# Side-chain changes in a nanobody directed at QslA

The nanobody described here covers a mostly helical surface of its target, a LasR-specific antiactivator QslA domain-containing protein. Aromatic and aliphatic side chains share this surface with polar and charged ones, and a little loop structure completes the site.

Target sequence, which may be one domain of the protein: MIKPADVPLGRADFHAQHQVQAREQAEQWLAQRAHLQSSWFSWVATQLYQLSPPEYAAMVRRELQALTE

Starting nanobody sequence: EVQLVESGGGLVQPGGSLRLSCAASGFTFSDYPMAWYRQAPGKGRELVAGIFRREGGIYADSVKGRFTISRDNAKNTLYLQMNSLRPEDTAVYYCAALDLPGRRSGSSLNYWGQGTLVTVSS

The two are predicted to dock like this:
Amino acid sequence: MIKPADVPLGRADFHAQHQVQAREQAEQWLAQRAHLQSSWFSWVATQLYQLSPPEYAAMVRRELQALTE
Amino acid sequence: EVQLVESGGGLVQPGGSLRLSCAASGFTFSDYPMAWYRQAPGKGRELVAGIFRREGGIYADSVKGRFTISRDNAKNTLYLQMNSLRPEDTAVYYCAALDLPGRRSGSSLNYWGQGTLVTVSS
Repeated sequence: MIKPADVPLGRADFHAQHQVQAREQAEQWLAQRAHLQSSWFSWVATQLYQLSPPEYAAMVRRELQALTE
Repeated sequence: EVQLVESGGGLVQPGGSLRLSCAASGFTFSDYPMAWYRQAPGKGRELVAGIFRREGGIYADSVKGRFTISRDNAKNTLYLQMNSLRPEDTAVYYCAALDLPGRRSGSSLNYWGQGTLVTVSS
């Protein structure tokens, strides 16, 4: 969701750009479920813990939850 | 020594409910992701639900909307609320603690409980 108070002034939407990245990351990790099978969640937890910055890691976690909810 | 002790399994009729618990000790519970896996006879072990350090879970497609994973970090306990149980949910359910430090620097290990049997049958 684009935040309403300070929509970028003709500049690229910084939040929307990070949201798209986070969604794509979550989808790439989900695509590994068939390959990794029972190891998948442990692998995801490791990948997520290694992401920087923490705000981006939280965005990826939310996308994962939305896609598997 | 890491210990995970599952409880709450049993025999239940289709449509029934069970709540599984996993008492954890030997590590800082709140620092690590946790999960429930299950293994039915003749099948591989599969993820049922996973939970990171915070609330909110991710679920296998086969249990969405019926199962809820949760954790109580003050009690070092992981839970699985299972509703609307079906015969195909029959399995041994395992608690798992993930990404704990291994013996070598930079390595990690996953730990498993002994399992609790859930049988869904008339």

All structures and binding effects reported here are computed rather than measured. Residues are numbered sequentially along each chain, not by an antibody scheme. Every change is made in the binder, and each variant is compared with its parent, the best design up to that point.

## Y to R at position 59

Changing Y to R at position 59, in CDR2, leaves predicted binding about the same. The tyrosine only grazes target T68, and the arginine lies loosely against target T68 and E69 without forming a salt bridge. Binder I58 adds a contact with target L64, to no evident benefit. The starting design remains the parent.

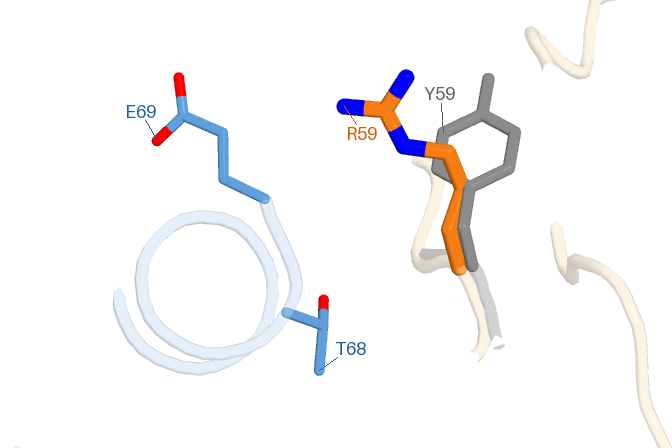
Y to R at position 59, with the old side chain in gray, the new one in orange and target T68 and E69 in blue. Throughout, dashed lines are the polar contacts of just the one model drawn; the text follows the consensus of the predictions, so the two can differ.

## G to M at position 50 and I to M at position 58

Two CDR2 changes, G to M at position 50 and I to M at position 58, together give a large predicted loss. In the parent, G50 sits just within reach of target F41, while I58 rests against target W40, F41, Q65 and T68. The variant cannot be placed reliably on the target. Methionine may crowd the space that glycine leaves open, or fit less well than the branched isoleucine, but the two effects cannot be separated.

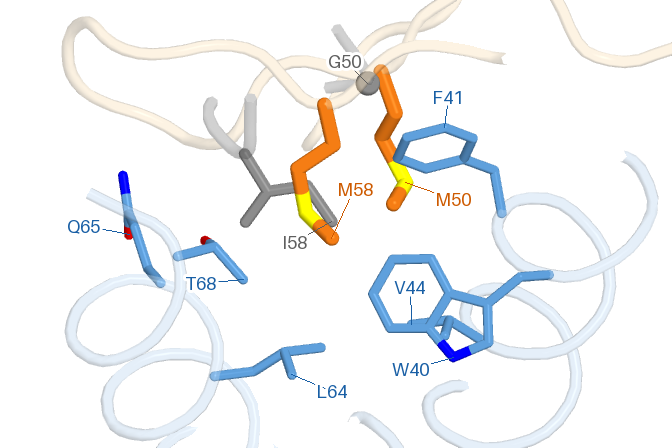
G to M at position 50 and I to M at position 58, near target W40, F41, V44, L64, Q65 and T68.

## F to V at position 52

A predicted loss follows from F to V at position 52, in CDR2. The phenylalanine ring lies among target F41, V44, A45, L48 and R61, a largely nonpolar patch. With valine, no dependable binding geometry emerges. Valine is also hydrophobic, but is probably too short to span the patch.

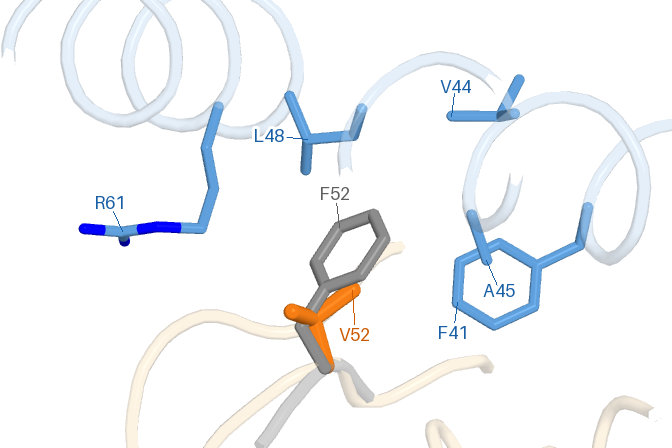
F to V at position 52, overlaid on the parent's pose with target F41, V44, A45, L48 and R61.

## D to G at position 99

The change of D to G at position 99, in CDR3, is essentially neutral for predicted binding. The aspartate hydrogen-bonds to target S42 and T46, including the backbone of the latter, whereas glycine keeps no lasting contact. Meanwhile, binder P33 reaches target Y49 and binder I58 reaches target L64. This packing may compensate, or the hydrogen bonds may offer little over those available with water. The parent is kept.

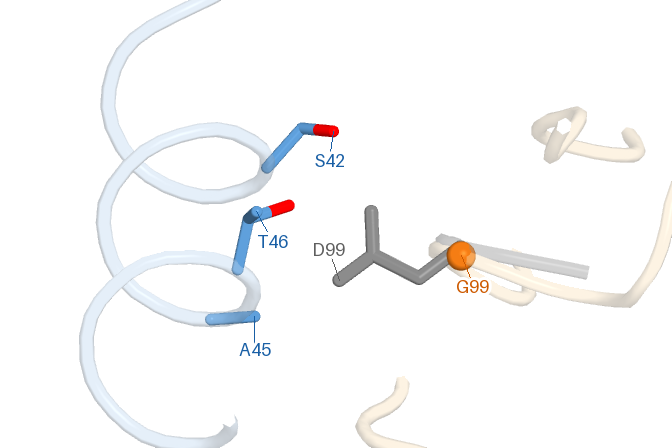
D to G at position 99, beside target S42, A45 and T46.

## I to Y at position 58

Changing I to Y at position 58 brings a predicted loss. Isoleucine fits against the aromatic pair W40 and F41 of the target, as well as its Q65 and T68. The tyrosine variant has an uncertain placement, so its contacts cannot be read. A long, rigid ring with a polar tip plausibly suits this space less well than a compact aliphatic group.

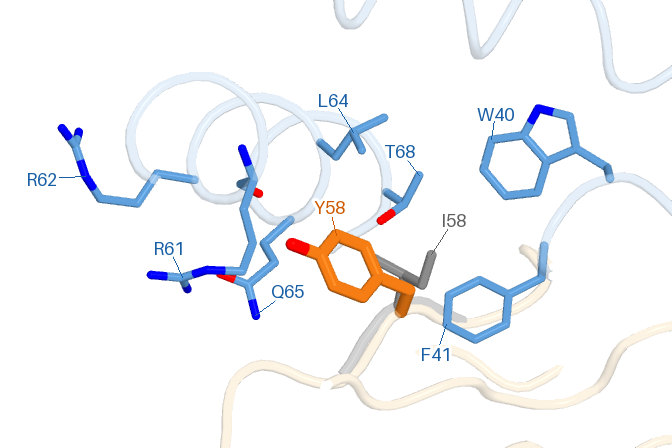
I to Y at position 58, superposed on the parent's pose among target residues including W40, F41, Q65 and T68.

## F to E at position 52

For F to E at position 52, the predicted loss is large. The ring that covers target F41, V44, A45 and L48 is gone, and the complex is no longer modelled with confidence. Although target R61 could in principle pair with glutamate, the cost of burying a charge among nonpolar side chains probably dominates.

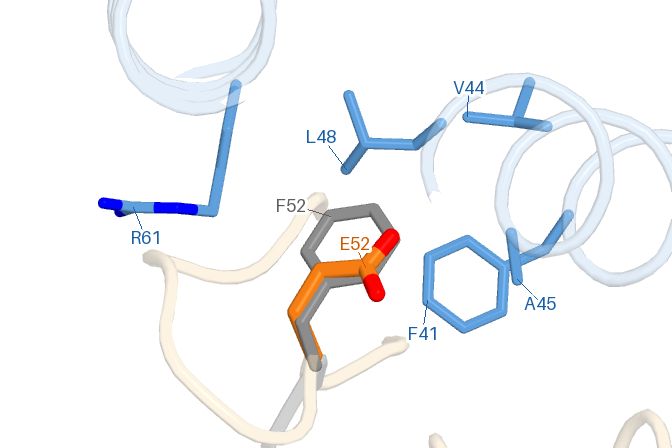
F to E at position 52, laid onto the parent's pose with target F41, V44, A45, L48 and R61.

## Y to T at position 59

Predicted binding holds level with Y to T at position 59. Like tyrosine, threonine makes only glancing contact with target T68, which suggests that the aromatic ring contributes little here. The change is not carried forward.

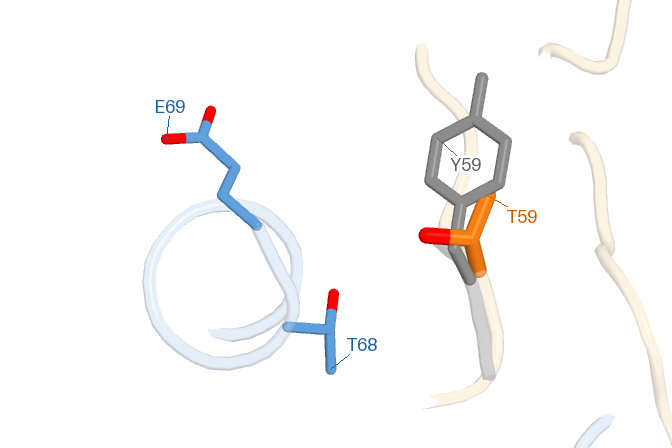
Y to T at position 59, next to target T68 and E69.

## F to H at position 52

The variant with F to H at position 52 shows a large predicted loss. No well-defined arrangement replaces the packing of phenylalanine against target F41, V44, A45, L48 and R61. Histidine keeps a flat ring but adds polar nitrogens, and it fares worse than valine. Hydrophobic character therefore seems to matter more than the mere presence of a ring.

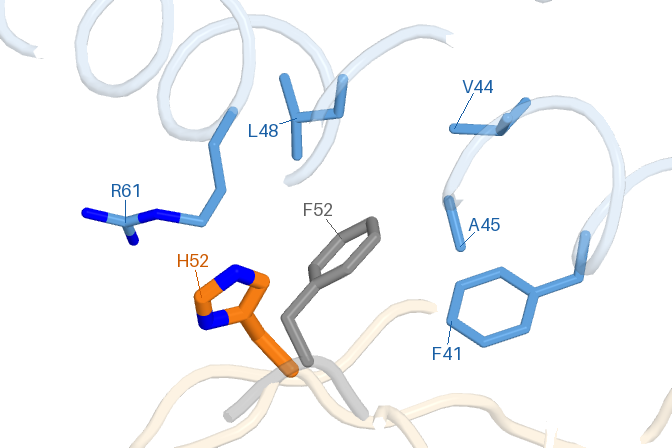
F to H at position 52, shown in the parent's pose with target F41, V44, A45, L48 and R61.

## G to M at position 50 and I to T at position 58

Combining G to M at position 50 with I to T at position 58 produces a large predicted loss. The parent's glycine and isoleucine both adjoin target F41, but the variant's position on the target is unresolved. Threonine keeps the branching of isoleucine while offering less nonpolar surface. Both variants containing M50 fare badly, which is consistent with crowding there, although neither tests that change alone.

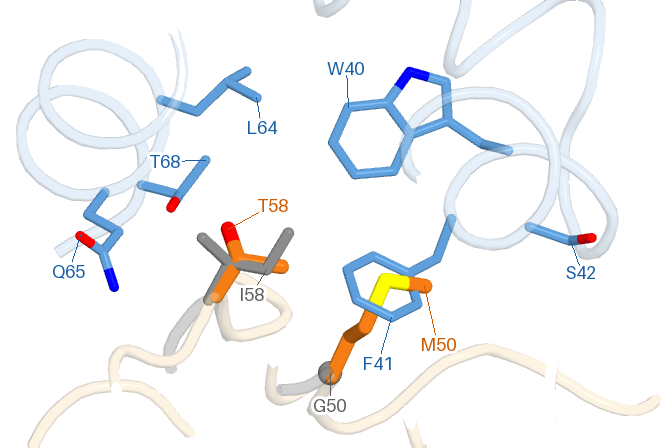
G to M at position 50 and I to T at position 58, overlaid on the parent's pose near target W40, F41, S42, L64, Q65 and T68.

## G to H at position 56

Changing G to H at position 56, in CDR2, results in a predicted loss. The glycine backbone hydrogen-bonds to target Q65, while the histidine variant yields no trustworthy model of the interface. The loop may need a backbone shape that glycine adopts easily, or may lack room for a ring.

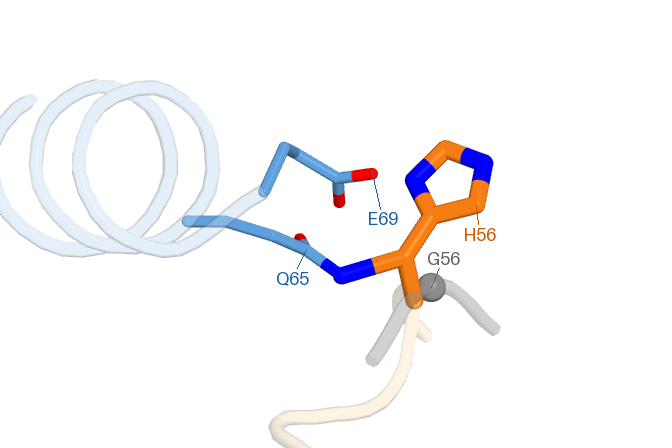
G to H at position 56, beside target Q65 and E69.

## I to S at position 51

Changing I to S at position 51, in CDR2, results in a predicted gain. Both residues merely brush target F41, so direct contact does not explain the result. The neighbouring binder F52, however, now also reaches target L64. The smaller side chain may let the loop settle differently and seat that ring better. This variant becomes the parent.

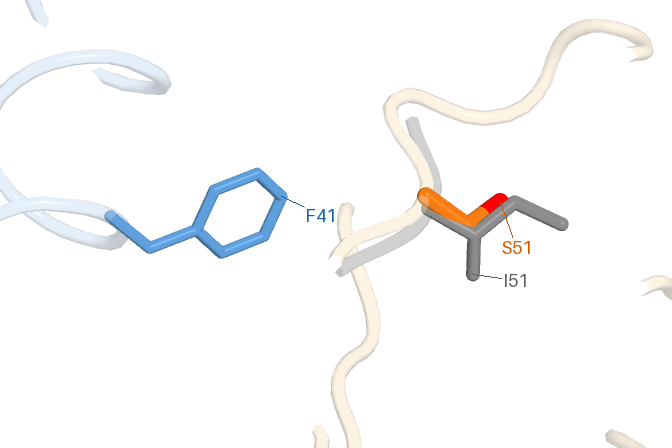
I to S at position 51, near target F41.

## G to T at position 57

On the parent carrying S51, G to T at position 57 gives a predicted loss. This CDR2 glycine lies at the margin of target Q65 and T68, and threonine retains only the faint contact with Q65. Binder F52 also parts from target L64, and binder I58 from target Q65. In this setting, the added side chain appears to disturb its neighbours' packing without supplying a bond in return.

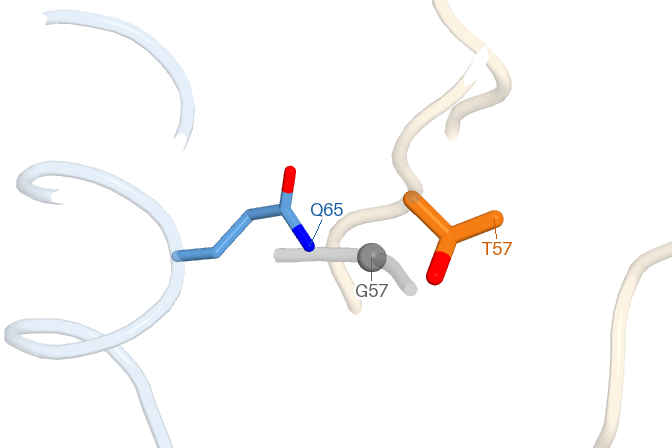
G to T at position 57, beside target Q65.

## F to W at position 52 and G to L at position 57

A large predicted loss accompanies F to W at position 52 paired with G to L at position 57. In the parent, F52 fills the patch that now includes target L64, and G57 skirts target Q65 and T68. The variant has no reliably modelled orientation. Both changes add bulk to the same loop and may overfill the interface, but neither can be blamed individually.

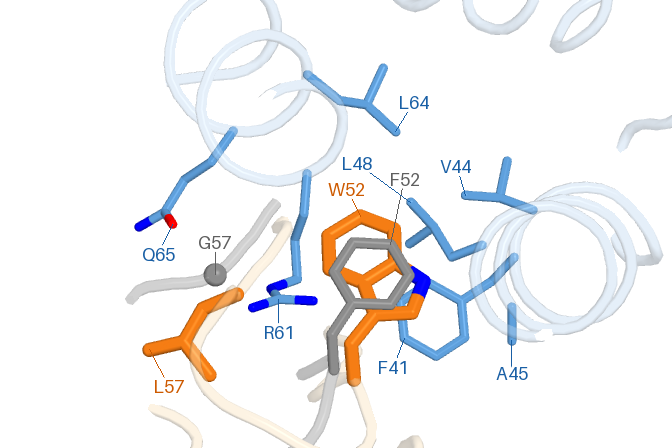
F to W at position 52 and G to L at position 57, with target F41, V44, A45, L48, R61, L64 and Q65.

## Y to R at position 59 and L to H at position 98

Together, Y to R at position 59 and L to H at position 98 yield a predicted gain. In CDR3, histidine lies against target F41 and S42 as leucine does, and its polar ring may suit that pairing of an aromatic group and a hydroxyl. The backbone of Y59 hydrogen-bonds to target T68 in this parent, whereas R59 only skims target T68 and E69.

Contacts also shift elsewhere. The backbone of binder G57 gains a hydrogen bond to target Q65, and binder L100 settles against target A45 and Y49. In exchange, binder Y37 loses its hydrogen bond to the backbone of target S38, and binder F52 and I58 lose their packing with target L64 and Q65, respectively. R59 alone is neutral in the starting design, but that background differs, so the gain is assigned to the pair. Both changes are carried forward.

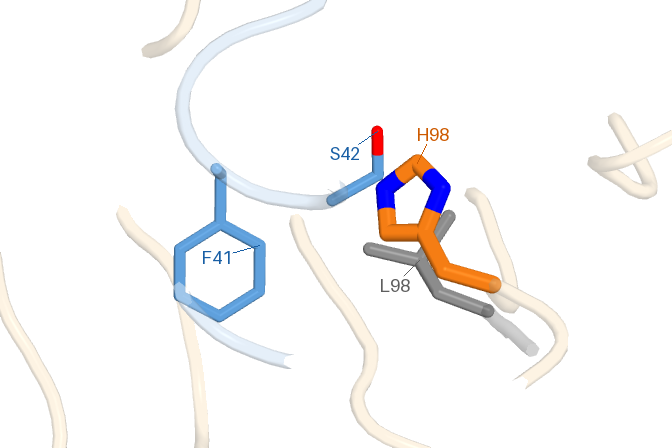
L to H at position 98, against target F41 and S42.

## F to L at position 52

With F to L at position 52, the outcome is a predicted loss. Leucine meets the same target residues as phenylalanine: F41, V44, A45, L48 and R61. However, binder E55 loses its packing and salt bridge with target R61, and binder G57 its backbone hydrogen bond to target Q65. Leucine seems to supply suitable chemistry, while the larger, flat ring may better support the surrounding loop.

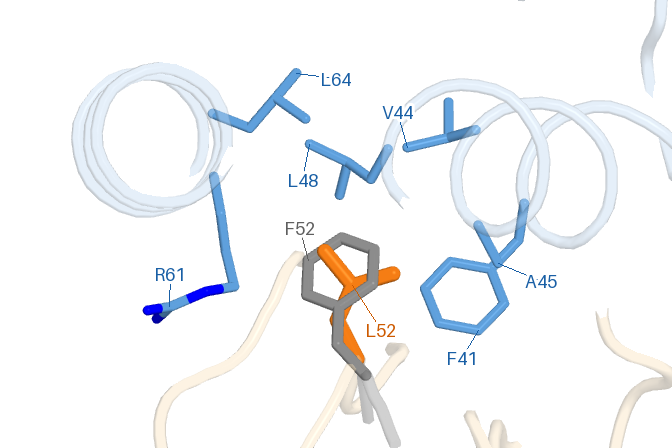
F to L at position 52, among target F41, V44, A45, L48, R61 and L64.

## I to R at position 58

The change of I to R at position 58 causes a large predicted loss. Isoleucine in this parent nestles against target W40, F41, L64 and T68, and with arginine the mode of binding becomes uncertain. A long, charged side chain is probably ill suited to this mostly nonpolar site, and nearby target R61 may add repulsion.

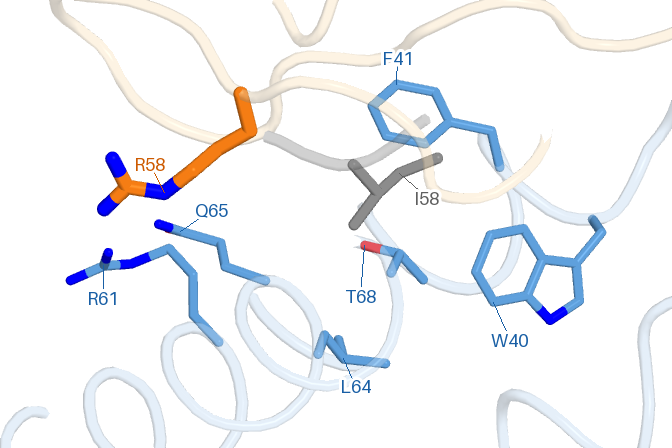
I to R at position 58, superposed on the parent's pose with target W40, F41, R61, L64, Q65 and T68.

## G to T at position 57, with R59 and H98 present

On the parent carrying S51, R59 and H98, G to T at position 57 gives a predicted gain. Threonine preserves the backbone hydrogen bond to target Q65. Binder E55 gains a salt bridge with target R62 while giving up its packing against target R61.

The same change gives a predicted loss on the earlier parent, which lacks that backbone bond. One interpretation is that threonine restricts the backbone, which helps only when the loop already sits in a compatible position. T57 is retained in the new parent.

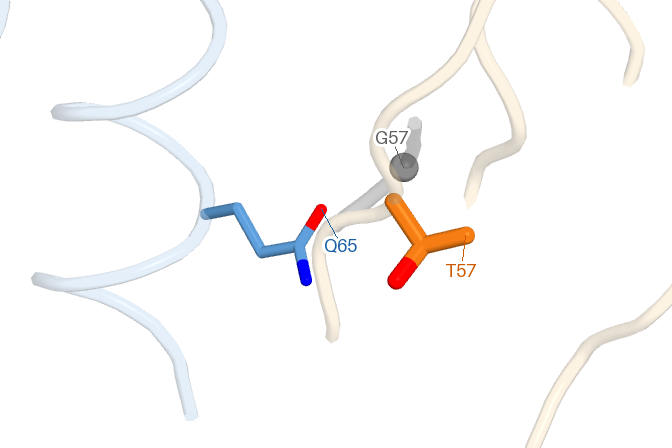
G to T at position 57, next to target Q65.

## R to Y at position 59

Reverting R to Y at position 59 leads to a predicted loss. Arginine lightly touches target T68 and E69, and tyrosine is similarly peripheral to target R33 and T68. Framework residue K64 of the binder, however, loses its hydrogen bond to the backbone of target L67. Arginine is thus favored in this background despite its neutrality in the starting design, perhaps through an indirect effect on the nearby framework. R59 stays.

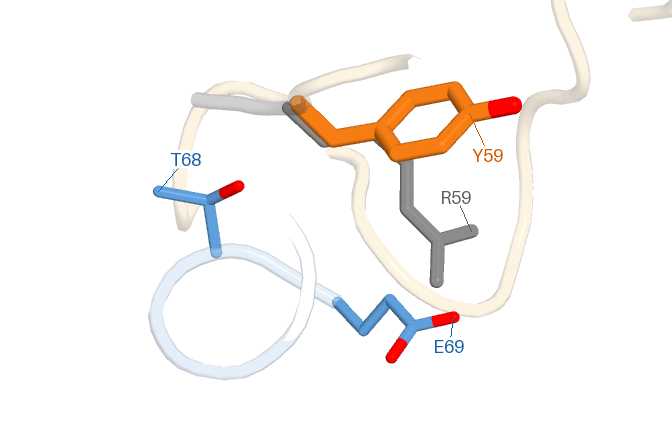
R to Y at position 59, near target T68 and E69.

## P to F at position 33 and T to R at position 57

Pairing P to F at position 33, in CDR1, with T to R at position 57 incurs a large predicted loss. Phenylalanine keeps the proline's contacts with target F41 and A45 and adds target L48, while arginine keeps the backbone bond to target Q65. Yet binder F52 separates from target V44, binder R53 separates from target Y49, and the salt bridge between binder E55 and target R62 disappears. The new ring may compete with binder F52 for space, and the arginine may disturb the charge pairing. Their separate contributions are unknown, and the parent is kept.

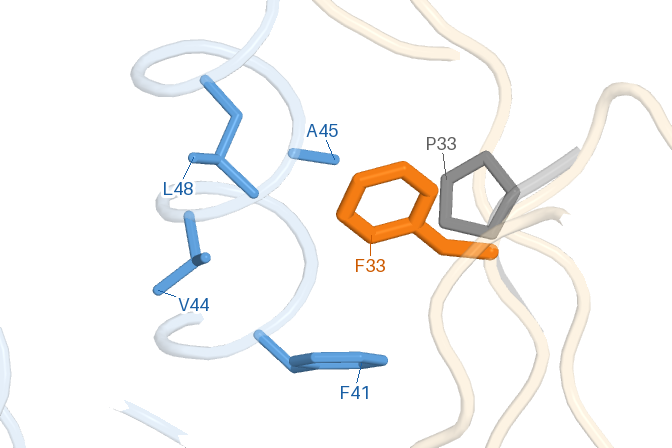
P to F at position 33, beside target F41, V44, A45 and L48.

## The final design

The best design overall combines I to S at position 51, G to T at position 57, Y to R at position 59 and L to H at position 98. It shows a large predicted gain over the starting design, and its interface is modelled with confidence.

Final nanobody sequence: EVQLVESGGGLVQPGGSLRLSCAASGFTFSDYPMAWYRQAPGKGRELVAGSFRREGTIRADSVKGRFTISRDNAKNTLYLQMNSLRPEDTAVYYCAAHDLPGRRSGSSLNYWGQGTLVTVSS

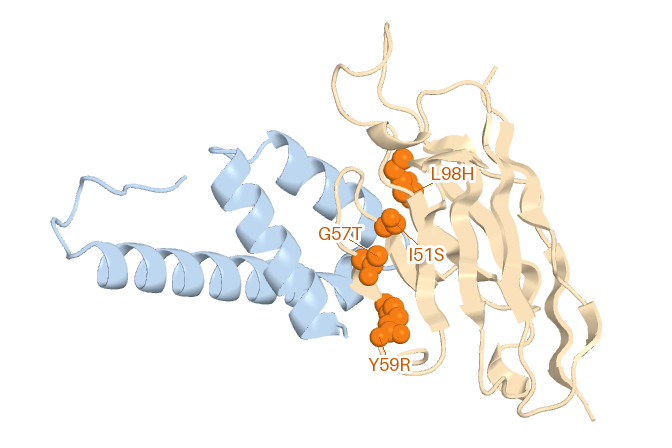
The whole final complex, with the target in pale blue, the binder in pale orange and the side chains that differ from the start as orange spheres.

## What the predictions favor against this target

The predictions favor a hydrophobic core built around target F41. Binder F52 covers target F41, V44, A45, L48, R61 and L64, and binder I58 covers target W40, F41, L64 and T68. Phenylalanine and isoleucine are the best residues tried at these positions, and binder P33, A35 and L47 complete the enclosure. In CDR3, H98 meets target F41 and S42, L100 meets target A45 and Y49, and P101 meets target T46.

Polar contacts border this core. Binder E55 and D61 form salt bridges with target R62 and R33, respectively, the backbone of binder T57 bonds to target Q65, and binder K64 bonds to the backbone of target L67. A small serine is preferred to isoleucine at binder position 51. The benefits of binder T57 and R59 depend on the surrounding sequence, so the predictions support using them together with S51 and H98.

The predictions disfavor smaller, polar or charged residues at binder position 52, tyrosine or arginine at position 58, and histidine in place of G56. Added bulk at positions 33 and 50, tryptophan at 52, and leucine or arginine at 57 also warrant caution, although that evidence comes only from paired changes.